# A helical minibinder and its interface with a DUF1036 protein

The starting design is an 84-residue minibinder that lays its second helix across strands and loops of its target, a DUF1036 domain-containing protein from Pseudomonadota. All structures and changes in binding described here come from computation, not experiment.

Target sequence: MRRFLILLATLSIVYAPNAAQAWFKFRNKTSATVWVSFLWYSPGCSDGGDWTKKGWWKLEPGQIKTVFGGDLQSVNTYYYYYAESSDGTKWSGPFNICVPPSAYEWCINTCCSPTCRTVGFREKYIGSYNNYTVNLVK

Starting design: QKETKRKLRKAQRKSRKLLKKVMYWYAKKKKAKAEKAAGGGKETEEKLEKAYEKLKVLKRQANEAEFEIYNLKQQLKKEQAQQQ

Backbone model:
Amino acid sequence: MRRFLILLATLSIVYAPNAAQAWFKFRNKTSATVWVSFLWYSPGCSDGGDWTKKGWWKLEPGQIKTVFGGDLQSVNTYYYYYAESSDGTKWSGPFNICVPPSAYEWCINTCCSPTCRTVGFREKYIGSYNNYTVNLVK
Amino acid sequence: QKETKRKLRKAQRKSRKLLKKVMYWYAKKKKAKAEKAAGGGKETEEKLEKAYEKLKVLKRQANEAEFEIYNLKQQLKKEQAQQQ
Repeated sequence: MRRFLILLATLSIVYAPNAAQAWFKFRNKTSATVWVSFLWYSPGCSDGGDWTKKGWWKLEPGQIKTVFGGDLQSVNTYYYYYAESSDGTKWSGPFNICVPPSAYEWCINTCCSPTCRTVGFREKYIGSYNNYTVNLVK
Repeated sequence: QKETKRKLRKAQRKSRKLLKKVMYWYAKKKKAKAEKAAGGGKETEEKLEKAYEKLKVLKRQANEAEFEIYNLKQQLKKEQAQQQ
């Protein structure tokens, strides 16, 4: 009984290779360089907001990067991103969020003046998936 | 500032209402999952599917309300700074 329960917990931990494959990725399928900012639910963030925003992941043409490694379903079923390319293409949406020009990891309410700008984040629903890849295409 | 504060109060009320609905359907989902683990059948699967669908819509709406509150707070901060 105890070894079976340990094996079930080990199977849950071994199925953690499935949870360790729990990730959110971006693949740049364009011929330009792309920079990505990512926003996820993080209750109790230090600035009084319940969201964390992080960027900029730089993706060269064809490159893939992992931006989040947690169990996607346990965090949220909606994730948000903004991306822009060296050729002027934008992947944007209606959720206006303040971002800085340089690398950052902030709670959502944090903003800077005068160098921060507002960009529109795009919503991504991940359904029942624990692993998700956004393919950035023109 | 007066119009922005009014919009902010409205958005905060909307968010609270949505969060109550999210909590209700999250509890329904938890109950249905426990019934499934205990050997629930077709009715349990239907309850679970309904809870997932309700939560999908409600969570999106709750997130949108939170972003609206965020933007209104940023706007109010900017308006207050311009008056100084």

Along that helix, the binder's Lys56, Lys59 and Arg60 gather around the target's Tyr78. Binder residues Asn63, Glu64, Glu66 and Phe67 face a largely aromatic surface that includes the target's Trp51, Tyr80 and Phe95. Farther along, the binder's Tyr70 and Asn71 form hydrogen bonds to the target's backbone.

## Basic side chains around the target's Tyr78

The first mutant changes binder lysine 56 to isoleucine. The lysine lies against the target's Tyr125, and its backbone hydrogen-bonds to the target's Tyr78. Predicted binding is greatly reduced, and the mutant cannot be placed reliably on the target. A short, branched side chain may be unable to lie along Tyr125 as the flexible lysine does.

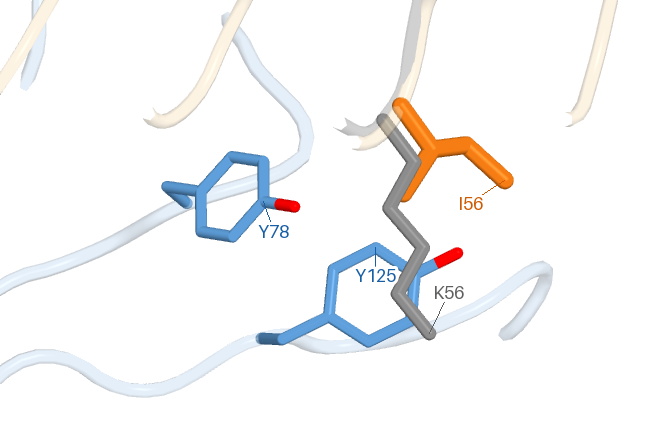
Binder lysine 56 to isoleucine, with the old side chain in gray, the new one in orange, and the target's Tyr78 and Tyr125 in blue. The close-ups each come from a single predicted structure, whose polar contacts are dashed; a bond that most other predictions lack is treated as absent in the text.

Again from the starting design, binder arginine 60 goes to valine. The arginine rests on the target's Tyr78 and Glu123. This edit is computed to be highly unfavorable, leaving no dependable bound arrangement. Valine probably lacks the reach for these partners, and it has no positive charge to complement the glutamate.

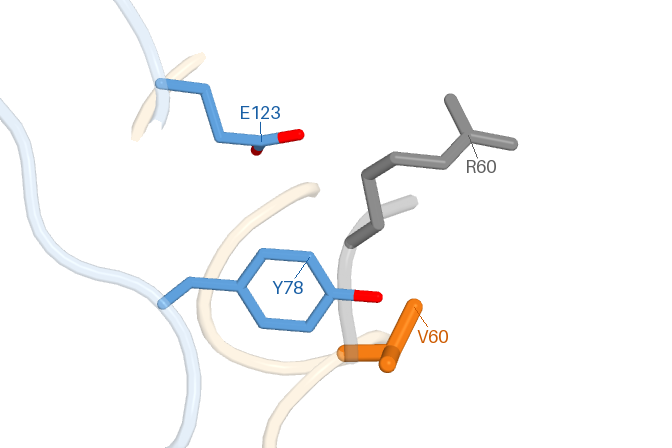
Binder arginine 60 to valine, beside the target's Tyr78 and Glu123.

Back at the position touching the target's Tyr78 and Tyr125, the next edit is binder lysine 56 to arginine. The mutant is inferior by the score. Arginine keeps both the backbone hydrogen bond and the packing, so the contacts do not explain the loss. Length and charge may be why it costs less than isoleucine.

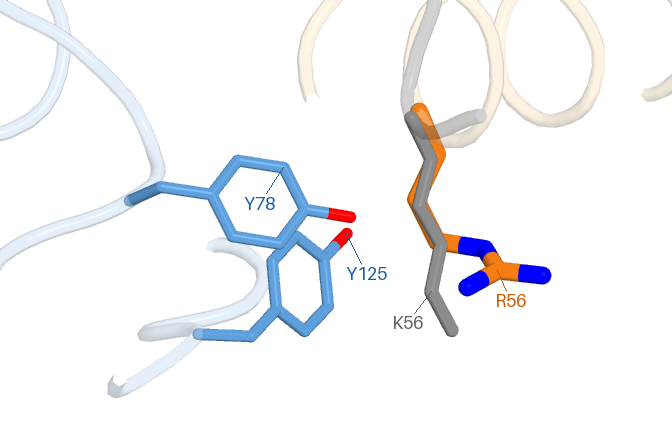
Binder lysine 56 to arginine, with the target's Tyr78 and Tyr125.

## The hydrophobic pocket and its surroundings

Binder phenylalanine 67 to valine alters a residue that sits among the target's Leu39, Trp51, Tyr80, Phe95 and Ile108. The modelled interaction gets much weaker, and the binder's placement becomes uncertain. Valine is hydrophobic but far smaller, so it likely leaves much of this pocket empty.

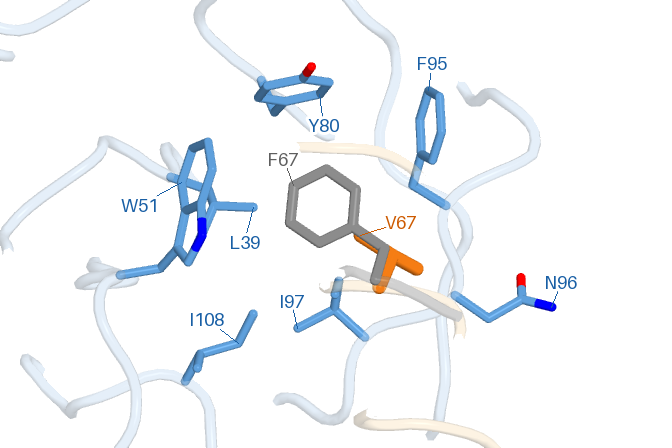
Binder phenylalanine 67 to valine, laid onto the earlier design's pose among the target's Leu39, Trp51, Tyr80, Phe95 and Ile108.

Another mutant takes binder arginine 60 to methionine, replacing the side chain that lies on the target's Tyr78 and Glu123. It is expected to be a far weaker binder, and no trustworthy complex emerges. Methionine keeps much of the length that valine lacks, so the two results suggest that arginine's charged tip matters.

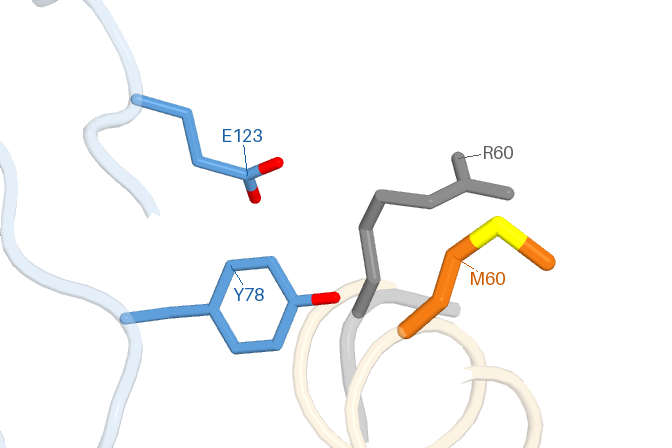
Binder arginine 60 to methionine, near the target's Tyr78 and Glu123.

In the pocket lined by the target's Trp51, Tyr80 and Phe95, binder phenylalanine 67 changes to lysine. By the score this mutant is far inferior, with no settled position on the target. Besides removing the ring, the edit would put a charge among nonpolar groups, which is usually costly.

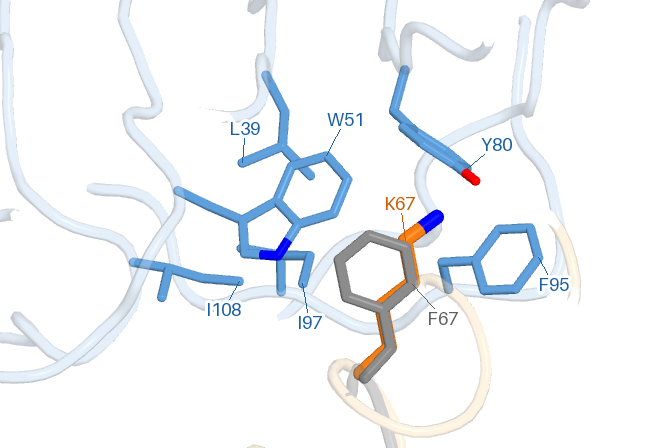
Binder phenylalanine 67 to lysine, overlaid on the earlier design's pose with the target's Leu39, Trp51, Tyr80, Phe95 and Ile108.

Binder tyrosine 70 to phenylalanine removes a hydroxyl group. The tyrosine contacts the target's Ile97, Ile108 and Asn109 and hydrogen-bonds to the backbone of its Cys98. Predicted binding is sharply reduced, and the complex is too uncertain to read contacts from. Because the ring remains, the lost hydrogen bond is the likely cause.

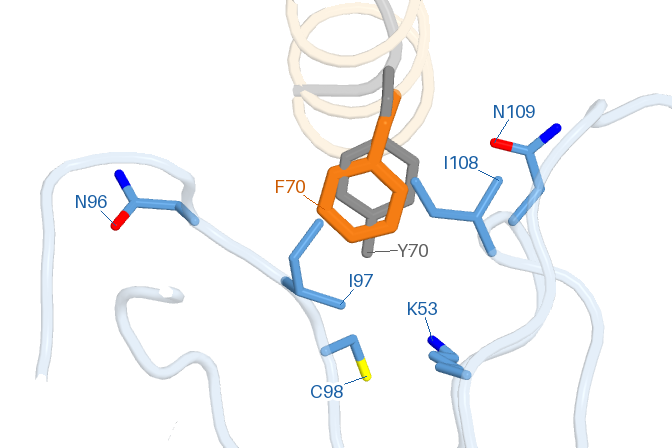
Binder tyrosine 70 to phenylalanine, with target residues including Ile97, Cys98, Ile108 and Asn109.

Next comes binder phenylalanine 67 to isoleucine, where the ring meets the target's Leu39, Ile108 and their aromatic neighbors. The change is computed to be strongly unfavorable and yields no reliable binding geometry. Isoleucine is larger than valine, but probably still too small to stand in for the ring.

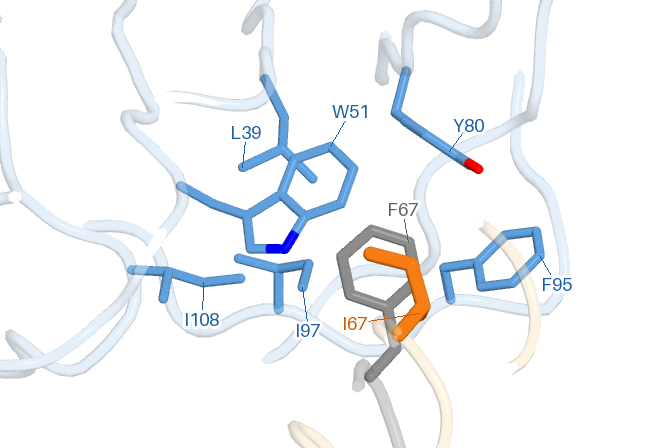
Binder phenylalanine 67 to isoleucine, among the target's Leu39, Trp51, Tyr80, Phe95, Ile97 and Ile108.

Binder phenylalanine 67 to leucine offers the same pocket a side chain that branches farther from the backbone. The modelled interaction becomes far weaker, again without a well-defined complex. Leucine suits helices well, so the trouble probably lies in losing a broad, flat aromatic face. The starting design remains the best design so far.

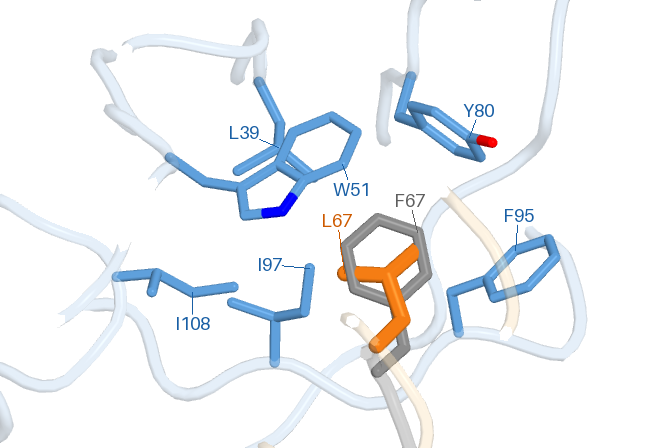
Binder phenylalanine 67 to leucine, facing the target's Leu39, Trp51, Tyr80, Phe95, Ile97 and Ile108.

## The rim by the target's Phe95 and Trp51

The next edit is binder glutamate 64 to leucine. The glutamate touches the target's Phe95 and lies near its Glu123, which is also negative. Predicted binding is improved, and this mutant becomes the best design so far. Leucine keeps the Phe95 contact, and probably helps by removing repulsion while giving the ring a nonpolar partner. Elsewhere, binder Lys59 now touches the target's Asn76, binder Asn63 hydrogen-bonds to that same residue, and binder Glu66 settles against the target's Trp51.

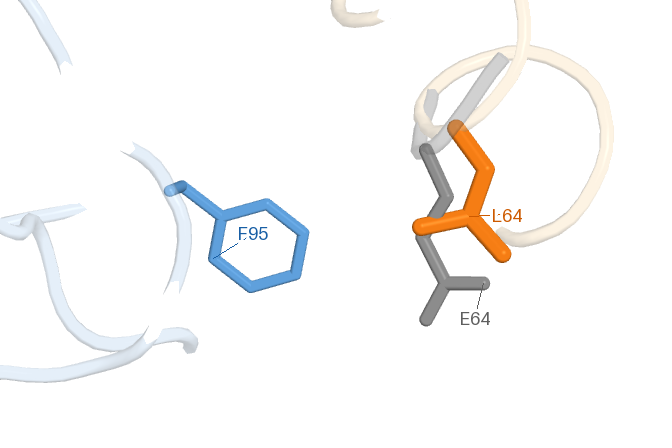
Binder glutamate 64 to leucine, beside the target's Phe95.

With Leu64 carried forward, binder asparagine 63 changes to serine. The asparagine leans on the target's Trp51 and hydrogen-bonds to its Asn76 and Tyr80. The result is expected to be a much weaker binder, and where it would sit is unclear. Serine is also polar, but probably too short to bridge these partners.

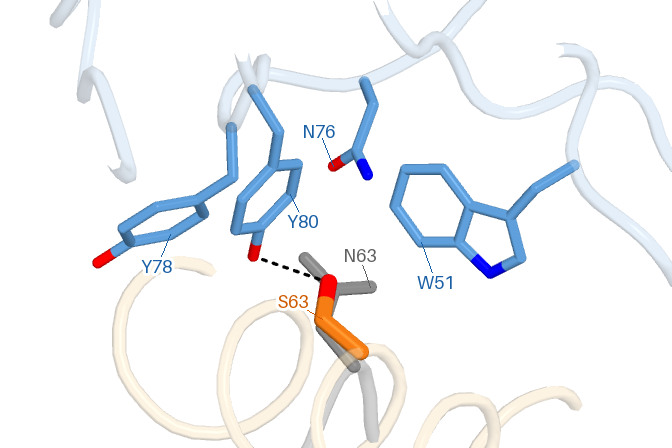
Binder asparagine 63 to serine, with the target's Trp51, Asn76, Tyr78 and Tyr80.

Also on the Leu64 design, binder glutamate 66 goes to methionine. The glutamate lies against the target's Trp51, close to the like charge of its Asp50. This mutant is superior by the score, so Met66 joins Leu64 in the best design so far. Methionine packs against the target's Tyr41 and Trp51, although binder Lys59 loses touch with the target's Asn76. As at position 64, the gain plausibly comes from trading a repelled charge for nonpolar contact.

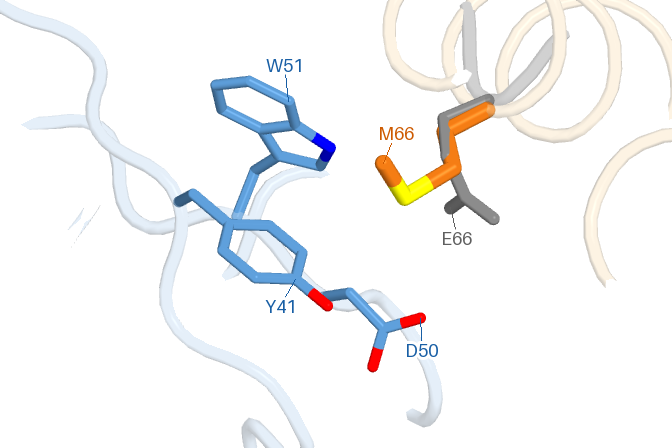
Binder glutamate 66 to methionine, near the target's Tyr41, Asp50 and Trp51.

## The first helix and the target's Tyr41

Binder leucine 19 to glutamate alters a first-helix residue that only grazes the target's Tyr41. Predicted binding is essentially unchanged, and the edit is not kept. Glutamate makes equally marginal contact, which probably explains why such different chemistry matters so little.

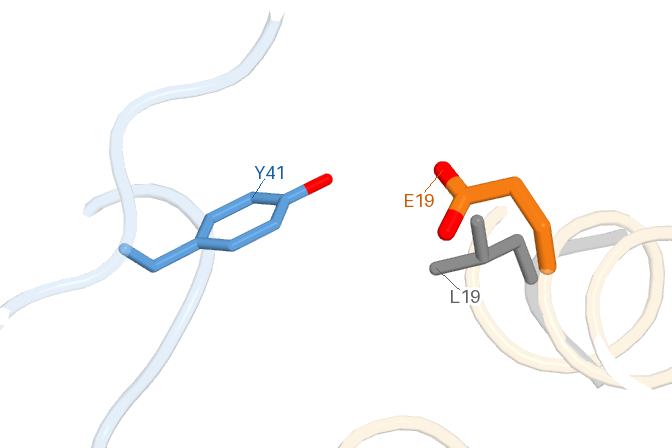
Binder leucine 19 to glutamate, with the target's Tyr41.

## Around the target's Ile108

In the design carrying Leu64 and Met66, binder phenylalanine 67 changes to methionine. The ring still contacts the target's Leu39, Trp51, Tyr80, Phe95 and Ile108. The edit is computed to be very unfavorable, with no credible placement of the binder. Even a long, flexible hydrophobic chain apparently cannot reproduce the ring's fit.

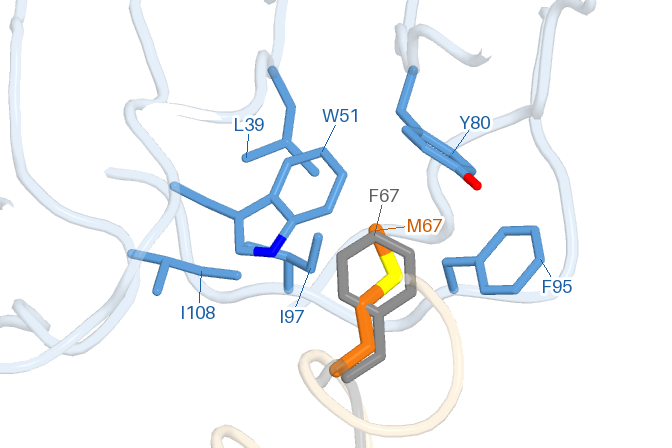
Binder phenylalanine 67 to methionine, superimposed on the earlier design's pose among the target's Leu39, Trp51, Tyr80, Phe95 and Ile108.

Binder tyrosine 70 to glutamate replaces the residue that rests on the target's Ile97, Ile108 and Asn109 and bonds to its Cys98 backbone. The modelled interaction gets far weaker, and the bound arrangement is unresolved. Glutamate lacks both the ring and the hydroxyl. Together with the phenylalanine result, this suggests that the site needs a hydrogen-bonding group held at tyrosine's reach.

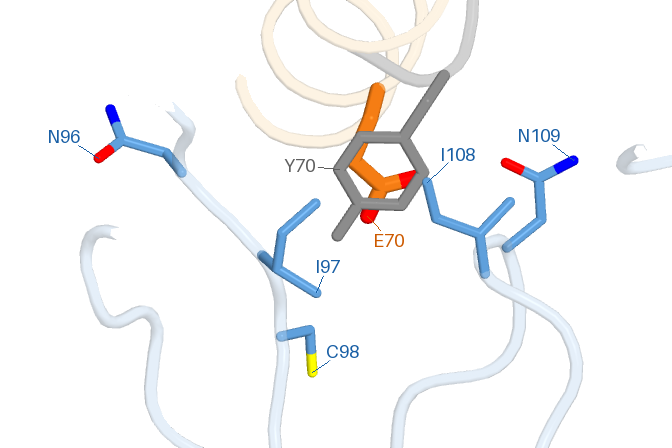
Binder tyrosine 70 to glutamate, beside the target's Asn96, Ile97, Cys98, Ile108 and Asn109.

## The loop leading to the target's Tyr78

Binder lysine 59 to glutamate reverses the charge of a side chain lying against the target's Tyr78. The mutant is expected to be a stronger binder than the best design so far, and the edit is kept. Glutamate retains the Tyr78 contact, touches the target's Asn76, and hydrogen-bonds to both the backbone and side chain of its Thr77. On the binder's first helix, Met23 now meets the target's Val75, and Tyr26 meets the target's Ser74 and Val75. A carboxylate accepts hydrogen bonds, as lysine's charged tip cannot, which may seat the binder more closely against this loop.

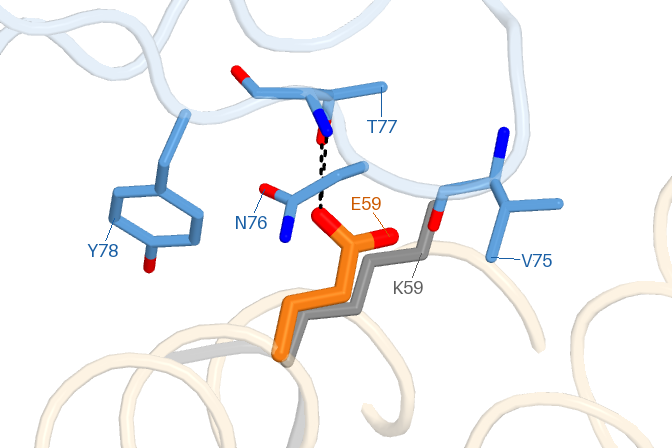
Binder lysine 59 to glutamate, with the target's Val75, Asn76, Thr77 and Tyr78.

## The whole interface

The best design overall combines glutamate 64 to leucine, glutamate 66 to methionine and lysine 59 to glutamate. Its predicted binding is greatly improved over the start, and its interface is modelled with confidence.

Final design: QKETKRKLRKAQRKSRKLLKKVMYWYAKKKKAKAEKAAGGGKETEEKLEKAYEKLKVLERQANLAMFEIYNLKQQLKKEQAQQQ

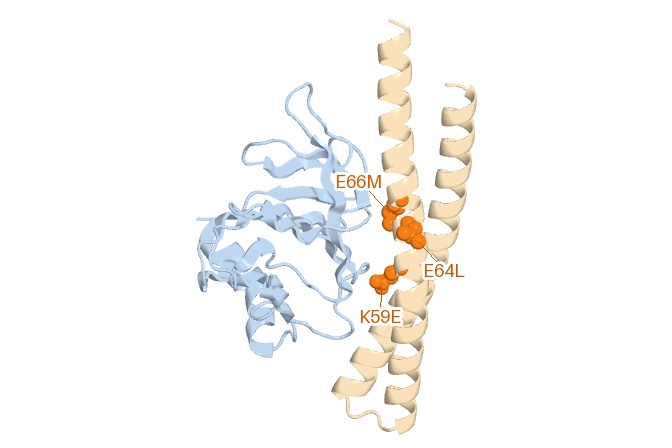
The final complex, with the target in pale blue, the binder in pale orange, and the side chains that differ from the start as orange spheres.

In this model, binder Arg60 forms a salt bridge with the target's Glu123. Toward the edges, binder Lys29 hydrogen-bonds to the target's Gln73, binder Tyr52 touches the target's Ser128, and binder Gln74 and Lys77 bond to the backbone of the target's Asn109. No mutant tests these outer contacts.

The predictions favor a binder with phenylalanine at 67 to fill the hydrophobic pocket, tyrosine at 70 to reach the target's backbone, and asparagine at 63 to bridge polar groups. Beside the target's Tyr78, they prefer lysine at binder position 56, arginine at 60, and a hydrogen-bond acceptor, glutamate, at 59. At binder positions 64 and 66 they favor nonpolar side chains against the target's aromatic rings. They disfavor negative charges near the target's Asp50 and Glu123, shorter side chains at binder positions 56, 60 and 63, and loss of the ring at 67 or the hydroxyl at 70.